Designing a minibinder for a Rid family hydrolase

A tryptophan on a helix, close to the open edge of a beta sheet, is the landmark of this site on a Rid family hydrolase from Pseudomonadota. Nothing here was measured: every structure and every effect on binding comes from computer prediction.

Target sequence: MVGQLCKVIEFSCRGTTGFDYSTMQIDANIAAQAEQCFANIDTALRAGGASISDVVRVHYIVNDAALWPACWPVTQKWLGAVRPAATMFVAGLQDPRMKIEIEVTAYLGSK

Starting binder, 80 residues: DYYSEDYDIEPEDEGDGSNYELREVRIEDDLLSFELYDKDGNFIYSDSKILNADEVPVYVLVWDGDQPVPVKKLNIRKKQ

A model of the two together, with the target as the first chain:
Amino acid sequence: MVGQLCKVIEFSCRGTTGFDYSTMQIDANIAAQAEQCFANIDTALRAGGASISDVVRVHYIVNDAALWPACWPVTQKWLGAVRPAATMFVAGLQDPRMKIEIEVTAYLGSK
Amino acid sequence: DYYSEDYDIEPEDEGDGSNYELREVRIEDDLLSFELYDKDGNFIYSDSKILNADEVPVYVLVWDGDQPVPVKKLNIRKKQ
Repeated sequence: MVGQLCKVIEFSCRGTTGFDYSTMQIDANIAAQAEQCFANIDTALRAGGASISDVVRVHYIVNDAALWPACWPVTQKWLGAVRPAATMFVAGLQDPRMKIEIEVTAYLGSK
Repeated sequence: DYYSEDYDIEPEDEGDGSNYELREVRIEDDLLSFELYDKDGNFIYSDSKILNADEVPVYVLVWDGDQPVPVKKLNIRKKQ
């Protein structure tokens, strides 16, 4: 029996870092890292045919919960109009310079 | 409402967290899942993530105006 073709398309940008990969540099400031994470995410989403406005879920992995409020202006800039489901995890990261990684899931099923 | 064979889960409120309720909090095969409701019983969102052993604690966020603020903290520890 044919099921209807379900146009549920999800894109996940796994653990995106705050490195600028053209220079291999990372800012010490967590908000600057978050900005670079979102820039890298935006690039990956566009390559997959999606955009930030398609994000339905974001996971933040931070190395210190006390640093989280410093990221709020960056999250407002990139996701404030979208307001996706958001969960924050506190964990050590692979490089001692890293303070945040961001993962998003985009959903294109209504397009 | 907290189900896991392999983890201890201890929720607590953050900030204005008493106005929110977590439901269906589970960790099965390292997949954390939950549902978030407000105090009037309205569904807000659900989420899931495969945990690694070092991803604790977990903070459930809501948009307070334009700011994603924590309202619940899940203290998660793998049983040994």

The starting binder pairs a strand, around Pro57 to Leu61, with the target's strand from Ala86 to Val90. Nearby binder residues reach the target's Arg57 and His59 on one side, and Trp68 and its helical neighbours on the other. Each step makes one swap in the parent, the best design so far, and the swap is kept only if predicted binding improves.

What happens when the binder's Asp54 is swapped to Ile?

Prediction: Binding is much weaker, and the swap is dropped. This loop position only grazes the target's Val90 and Ala91 with either side chain, yet the binder shifts, its Phe34 and Tyr45 losing their hold on the target's strand. The local contacts do not explain this; perhaps the loop needs Asp to keep its shape.

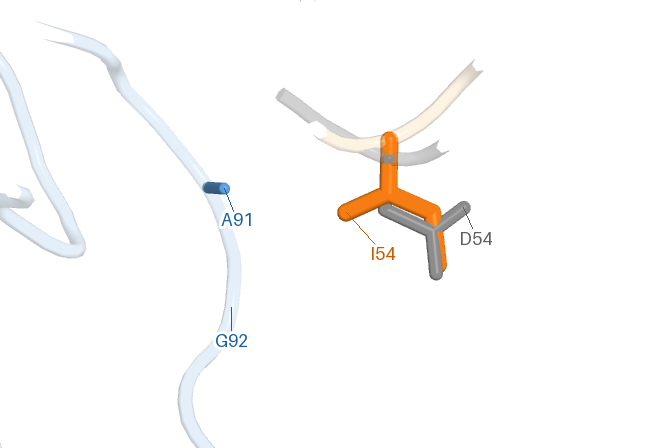
Asp54 to Ile near the target's Ala91 and Gly92, with the old side chain gray, the new one orange and target residues blue. The close-ups each come from a single predicted structure, whose polar contacts are dashed; a bond that most other predictions lack is treated as absent in the text.

What does Pro70 to Lys do in the binder?

Prediction: The modelled binding weakens sharply, so Pro stays. Pro70, in the strand following the paired one, brushes the target's Trp68, while Lys makes no lasting contact. The binder's Phe34 and Tyr45 again lose contacts. Proline restricts the backbone, so it may matter more for the binder's shape than for what it touches.

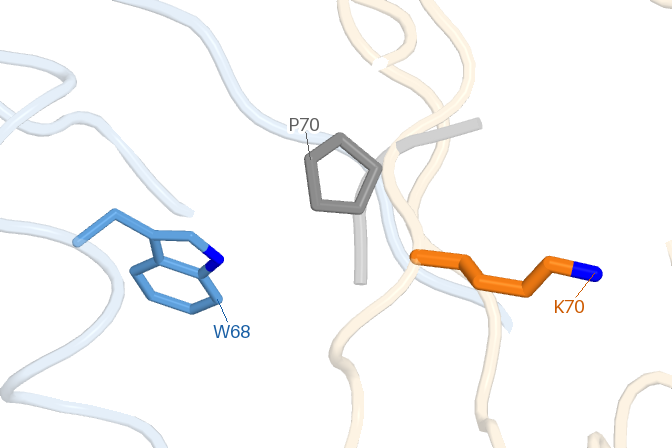
Pro70 to Lys, shown with the target's Trp68.

How does the binder fare with Leu51 to Lys?

Prediction: Binding is about the same, and the parent stands. Leu51 rests from a loop against the target's Phe89, and Lys gives up that contact. The binder's Lys49 and Val58 also meet this ring in the parent, which may make the leucine dispensable.

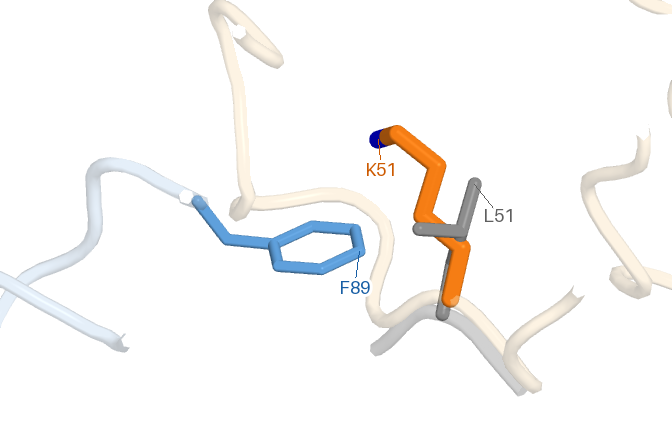
Leu51 to Lys beside the target's Phe89.

What follows from Tyr45 to Arg in the binder?

Prediction: Binding is stronger, and this design becomes the parent. From its strand, Tyr45 lies against the target's Ala85 and hydrogen-bonds to the backbone of Ala86. Arg does both and adds a hydrogen bond to the target's Thr87, while the binder's Asp47 settles against His59. A flexible polar side chain may fit here more easily than a rigid ring, though the added bond need not be the cause.

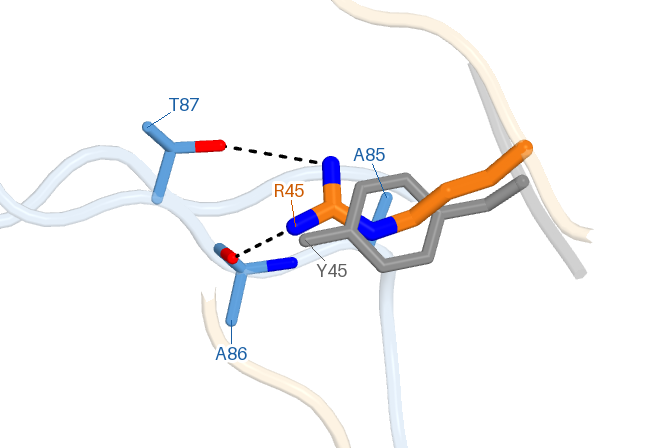
Tyr45 to Arg alongside the target's Ala85, Ala86 and Thr87.

What is the effect of the binder's Trp63 to Ser?

Prediction: The swap weakens computed binding and is set aside. At the end of the paired strand, Trp63 covers the target's Leu79, Gly80, Arg83 and Pro84, and hydrogen-bonds to the Pro84 backbone. Ser only skims Arg83. This corner between helix and loop seems to suit a broad ring that both buries surface and donates a hydrogen bond.

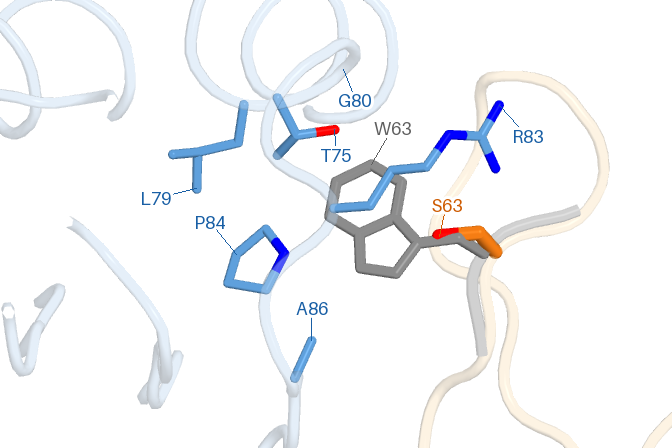
Trp63 to Ser, with the target's Thr75, Leu79, Gly80, Arg83, Pro84 and Ala86.

Where does Asp47 to Asn leave the binder?

Prediction: Far weaker binding results, and Asp is retained. Asp47, on the same strand as Arg45, forms a salt bridge with the target's Arg57 and hydrogen bonds with His59 and Thr87. Asn still touches Arg57 and bonds to Thr87, but the salt bridge and the His59 contacts go, as does the bond from the binder's Arg45 to Thr87. Since the side chains are nearly the same size, the negative charge is probably what counts.

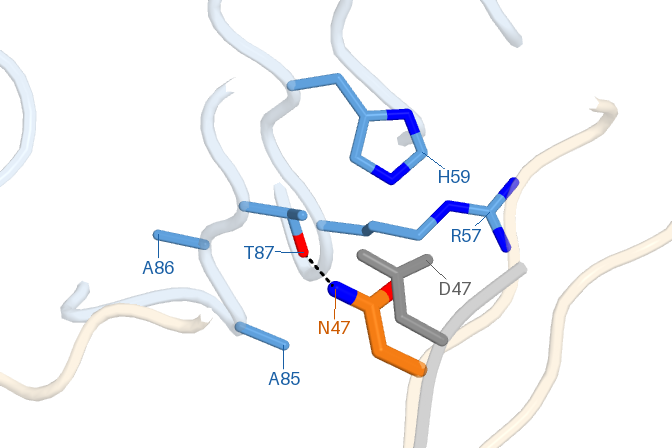
Asp47 to Asn among the target's Arg57, His59, Ala85, Ala86 and Thr87.

And the binder's Asp47 to Tyr?

Prediction: This too is much weaker in the model and is discarded. Tyr lies against the target's Ala85 and Ala86, abandoning Arg57, His59 and Thr87, and the binder's Arg45 loses its bonds to Ala86 and Thr87. Added nonpolar contact apparently cannot replace a carboxylate in this polar cluster.

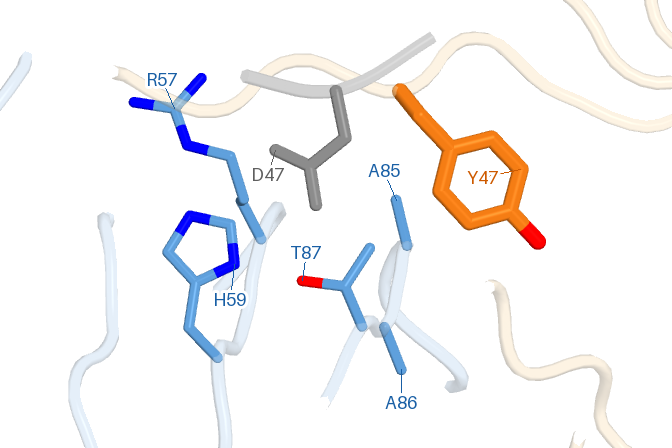
Asp47 to Tyr, with the target's Arg57, His59, Ala85, Ala86 and Thr87.

What comes of Val60 to Trp in the binder?

Prediction: Binding falls steeply, and the parent is unchanged. Val60 sits in the paired strand but has only glancing contact with the target's Ala86, and Trp does little more than brush Ala86 and Thr87. Nearby, the binder's Phe34 and Arg45 lose contacts with Thr87, and Asp47 rests less closely on His59. The large ring may disturb how the binder's own side chains fit together.

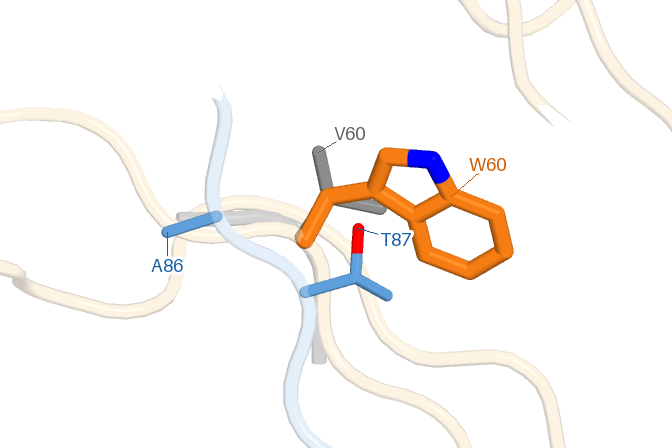
Val60 to Trp next to the target's Ala86 and Thr87.

How about the binder's Val60 to Gln?

Prediction: Much weaker binding is expected, so Val remains. The model finds no reliable placement for this binder, leaving no new contacts to interpret. Losing a faint touch on the target's Ala86 hardly explains that. Valine is branched, nonpolar and favors strands, so it may support the paired strand in a way Gln cannot.

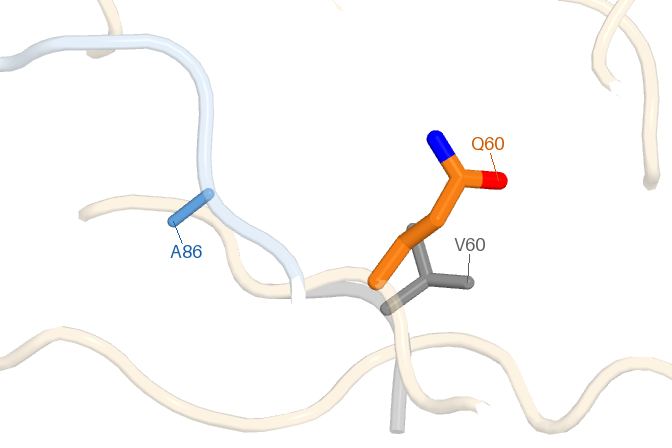
Val60 to Gln, shown with the target's Ala86.

What changes with Pro68 to Leu in the binder?

Prediction: The swap greatly weakens binding and is not kept. The binder's Pro68 lies against the target's helical residues Trp68, Trp72 and Thr75. Leu reaches further, to Tyr60 and Ala86, but the binder shifts and its Arg45 leaves Ala85 and Ala86. The larger side chain probably claims room at the expense of the rest of the interface.

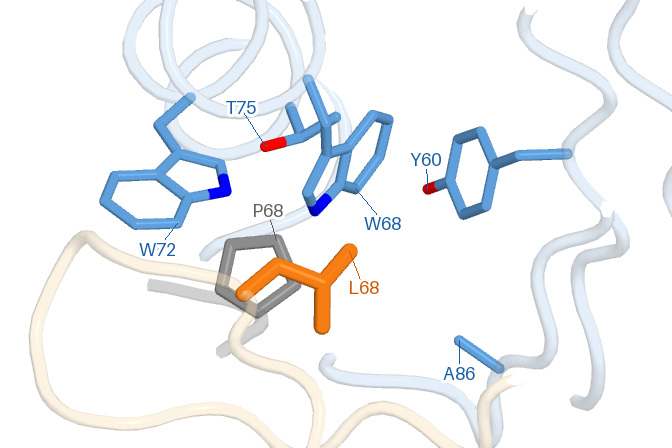
Pro68 to Leu among the target's Tyr60, Trp68, Trp72, Thr75 and Ala86.

How does the binder respond to Leu61 to Tyr?

Prediction: Binding is weaker, and Leu stays. Leu61 pairs its backbone with the target's Ala86 and nestles among Tyr60, Trp68, Thr87 and Met88. Tyr pairs with Met88 instead, and the binder's Tyr59 moves its pairing from Met88 to Val90, so the strand has slid by two residues. The ring seems a poor fit for the hollow that leucine fills.

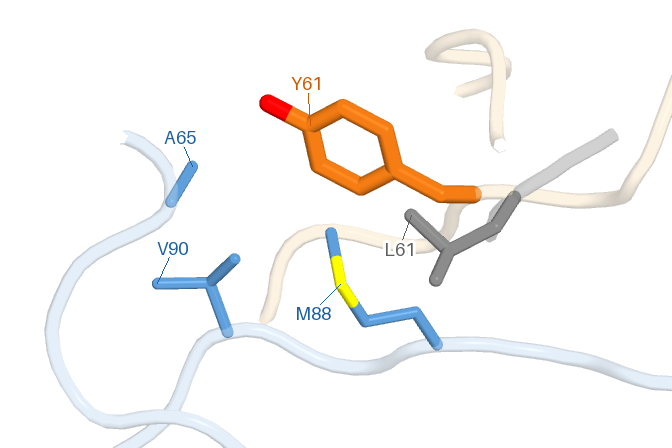
Leu61 to Tyr, with the old binder laid onto the new pose and the target's Ala65, Met88 and Val90 drawn.

And the binder's Leu61 to Ala?

Prediction: A large loss of binding follows, and the swap is rejected. Ala keeps the backbone pairing with the target's Ala86 but cannot reach Tyr60, Trp68, Thr87 or Met88. The binder's Pro68 also loses its hold on the target's Trp68. Backbone pairing alone appears insufficient without a side chain to fill the hollow.

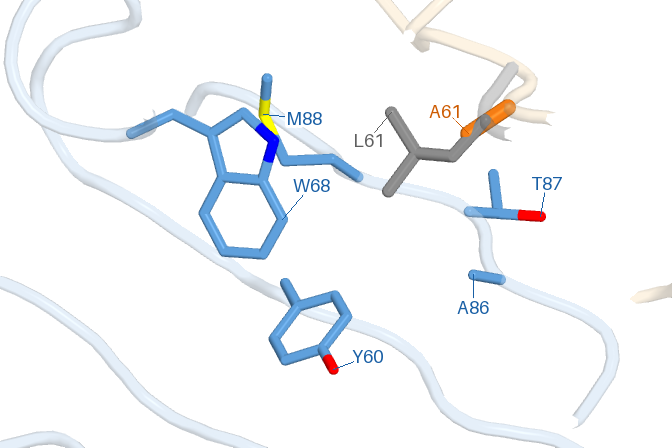
Leu61 to Ala, with the target's Tyr60, Trp68, Ala86, Thr87 and Met88.

What does the binder's Lys49 to Ile bring?

Prediction: There is no clear change in binding, so the parent keeps Lys. From the strand carrying Asp47, Lys49 lies across the target's His59, Ile61 and Phe89. Ile keeps the contacts with His59 and Phe89. That suggests lysine contributes mostly through its hydrocarbon stem, which Ile can imitate.

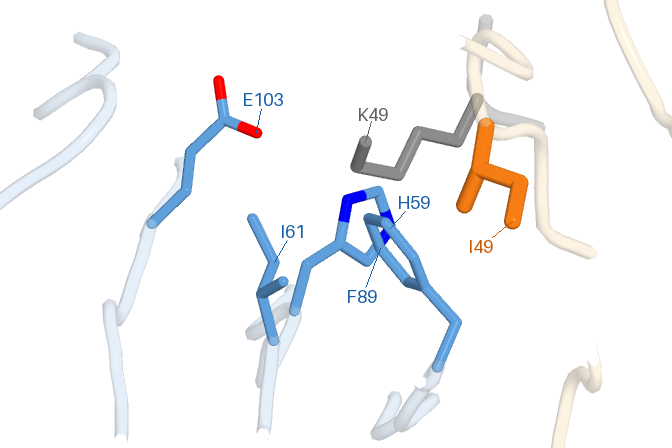
Lys49 to Ile near the target's His59, Ile61, Phe89 and Glu103.

What happens with Leu32 to Phe in the binder?

Prediction: The swap strengthens binding and joins Arg45 in the new parent. Leu32, on a strand further from the paired edge, only just reaches the target's Phe89, whereas Phe rests against it. Contact between the aromatic rings is the likely gain, and it comes even though the binder's Phe34 loses touch with Thr87 and its Leu61 with Met88.

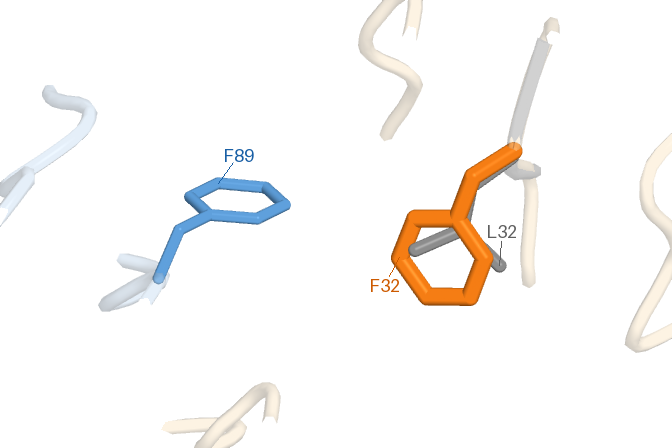
Leu32 to Phe beside the target's Phe89.

What is the result of the binder's Pro68 to Ala?

Prediction: Binding holds roughly level, and Pro is left in place. In this parent, the binder's Pro68 rests only on the target's Thr75. Ala loses that contact and lightly touches Trp68 and Trp72. Taken with the Leu variant, this suggests that the position needs a compact residue more than proline itself.

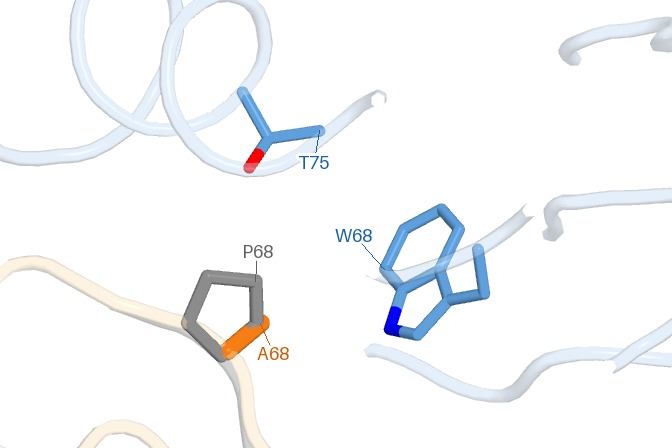
Pro68 to Ala, shown with the target's Trp68 and Thr75.

How does the binder's Val60 to Ser turn out?

Prediction: Binding is far weaker, and Val stays. As with Gln, the model cannot settle on a trustworthy complex. Large, medium and small replacements all fare badly at a position that hardly meets the target's Ala86, which points to a role for valine in the binder's own structure.

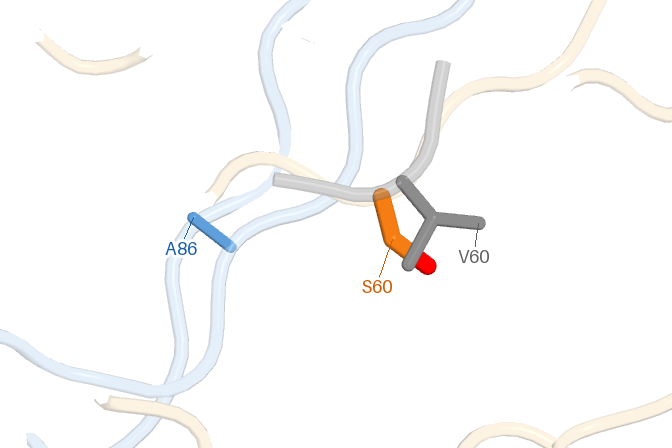
Val60 to Ser near the target's Ala86.

What does Arg45 to Gln do in the binder?

Prediction: The modelled binding is essentially unchanged, and Arg is retained. Gln merely grazes the target's Ala85 and Ala86, without arginine's hydrogen bonds to Ala86 and Thr87. Elsewhere, the binder's Leu61 regains Met88 and Gly65 regains a bond to Arg83, which may compensate. Neither arginine's charge nor its hydrogen bonds appear essential.

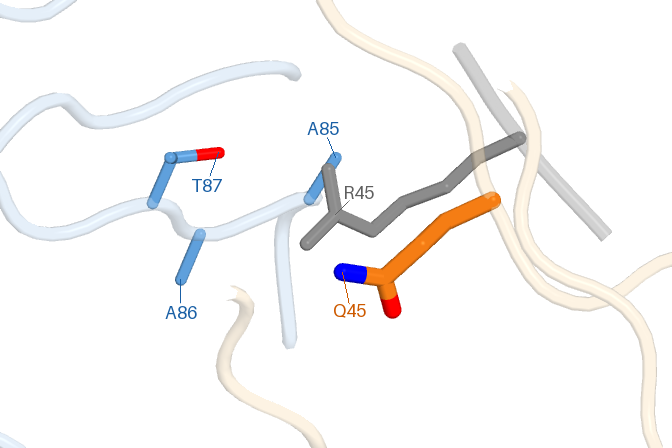
Arg45 to Gln alongside the target's Ala85, Ala86 and Thr87.

And the binder's Arg45 to Tyr?

Prediction: Binding drops heavily, so Arg stays. This restores the starting residue, but now in the presence of Phe32. The binder moves: Tyr45 lands on the target's Glu10 and Thr105, Phe32 leaves Phe89, and Asp47 loses its salt bridge to Arg57. Tyr sat against Ala85 in the starting design, so its effect seems to depend on the rest of the binder, with flexible Arg or Gln the more forgiving choice.

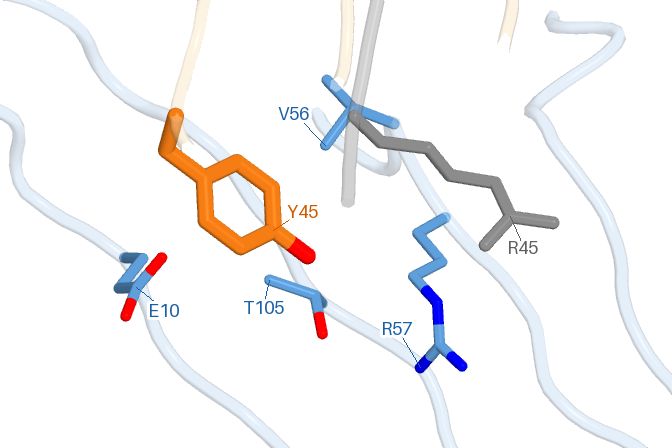
Arg45 to Tyr, with the old binder laid onto the new pose and the target's Glu10, Val56, Arg57 and Thr105 drawn.

How does the binder fare with Gln67 to Glu?

Prediction: Binding stays much as it is, and the swap is not adopted. Gln67, just before Pro68, skims the target's Gln76, and Glu skims Gln76 and Trp72. With so little contact, the added charge probably has nothing to engage.

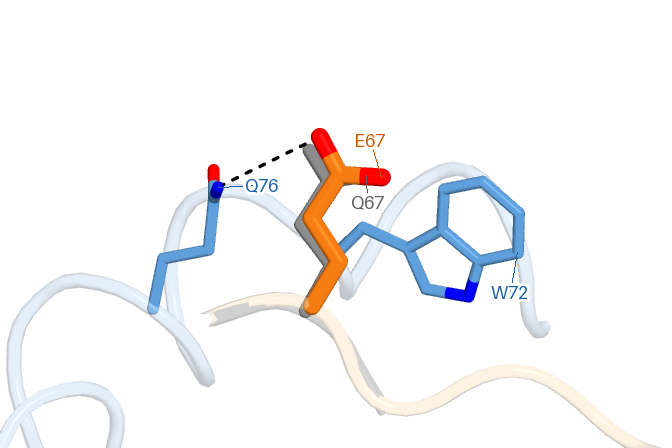
Gln67 to Glu near the target's Trp72 and Gln76.

The best design overall carries two swaps, Tyr45 to Arg and Leu32 to Phe. It is predicted to bind more strongly than the starting binder, and the model places its interface with confidence.

Final binder: DYYSEDYDIEPEDEGDGSNYELREVRIEDDLFSFELYDKDGNFIRSDSKILNADEVPVYVLVWDGDQPVPVKKLNIRKKQ

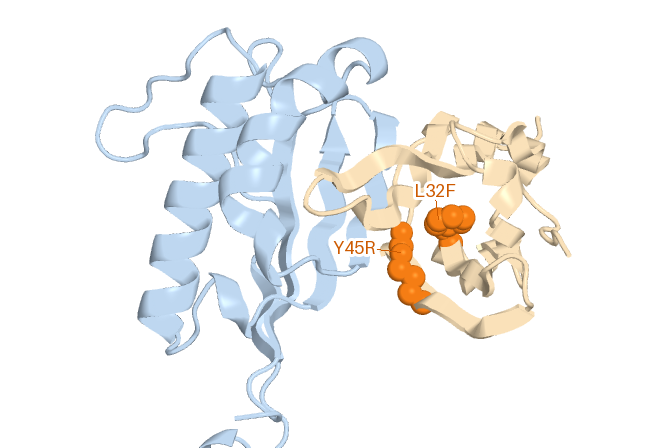
The whole final complex, with the target pale blue, the binder pale orange and the side chains that differ from the start as orange spheres.

What does this target want from a binder?

The predictions favor a strand paired along the target's Ala86 to Val90, with well-fitted side chains on both sides. Toward the helices, they favor a medium nonpolar residue at binder position 61, where Leu fills the hollow by the target's Tyr60 and Trp68, and a broad ring at position 63, where Trp covers Leu79 to Pro84. Across the sheet, they favor Asp at binder position 47 for the target's Arg57 and His59, an aromatic ring at position 32 against Phe89, and a flexible polar residue such as Arg or Gln at position 45.

Binder positions 49, 51 and 67 tolerate the swaps tried, and position 68 accepts Pro or Ala. The predictions argue against removing the charge at 47, shrinking 61 or 63, adding bulk at 61 or 68, and placing Tyr at 45. They also favor keeping the binder's Asp54, Val60 and Pro70, which scarcely touch the target but may hold the binder in the shape this site requires.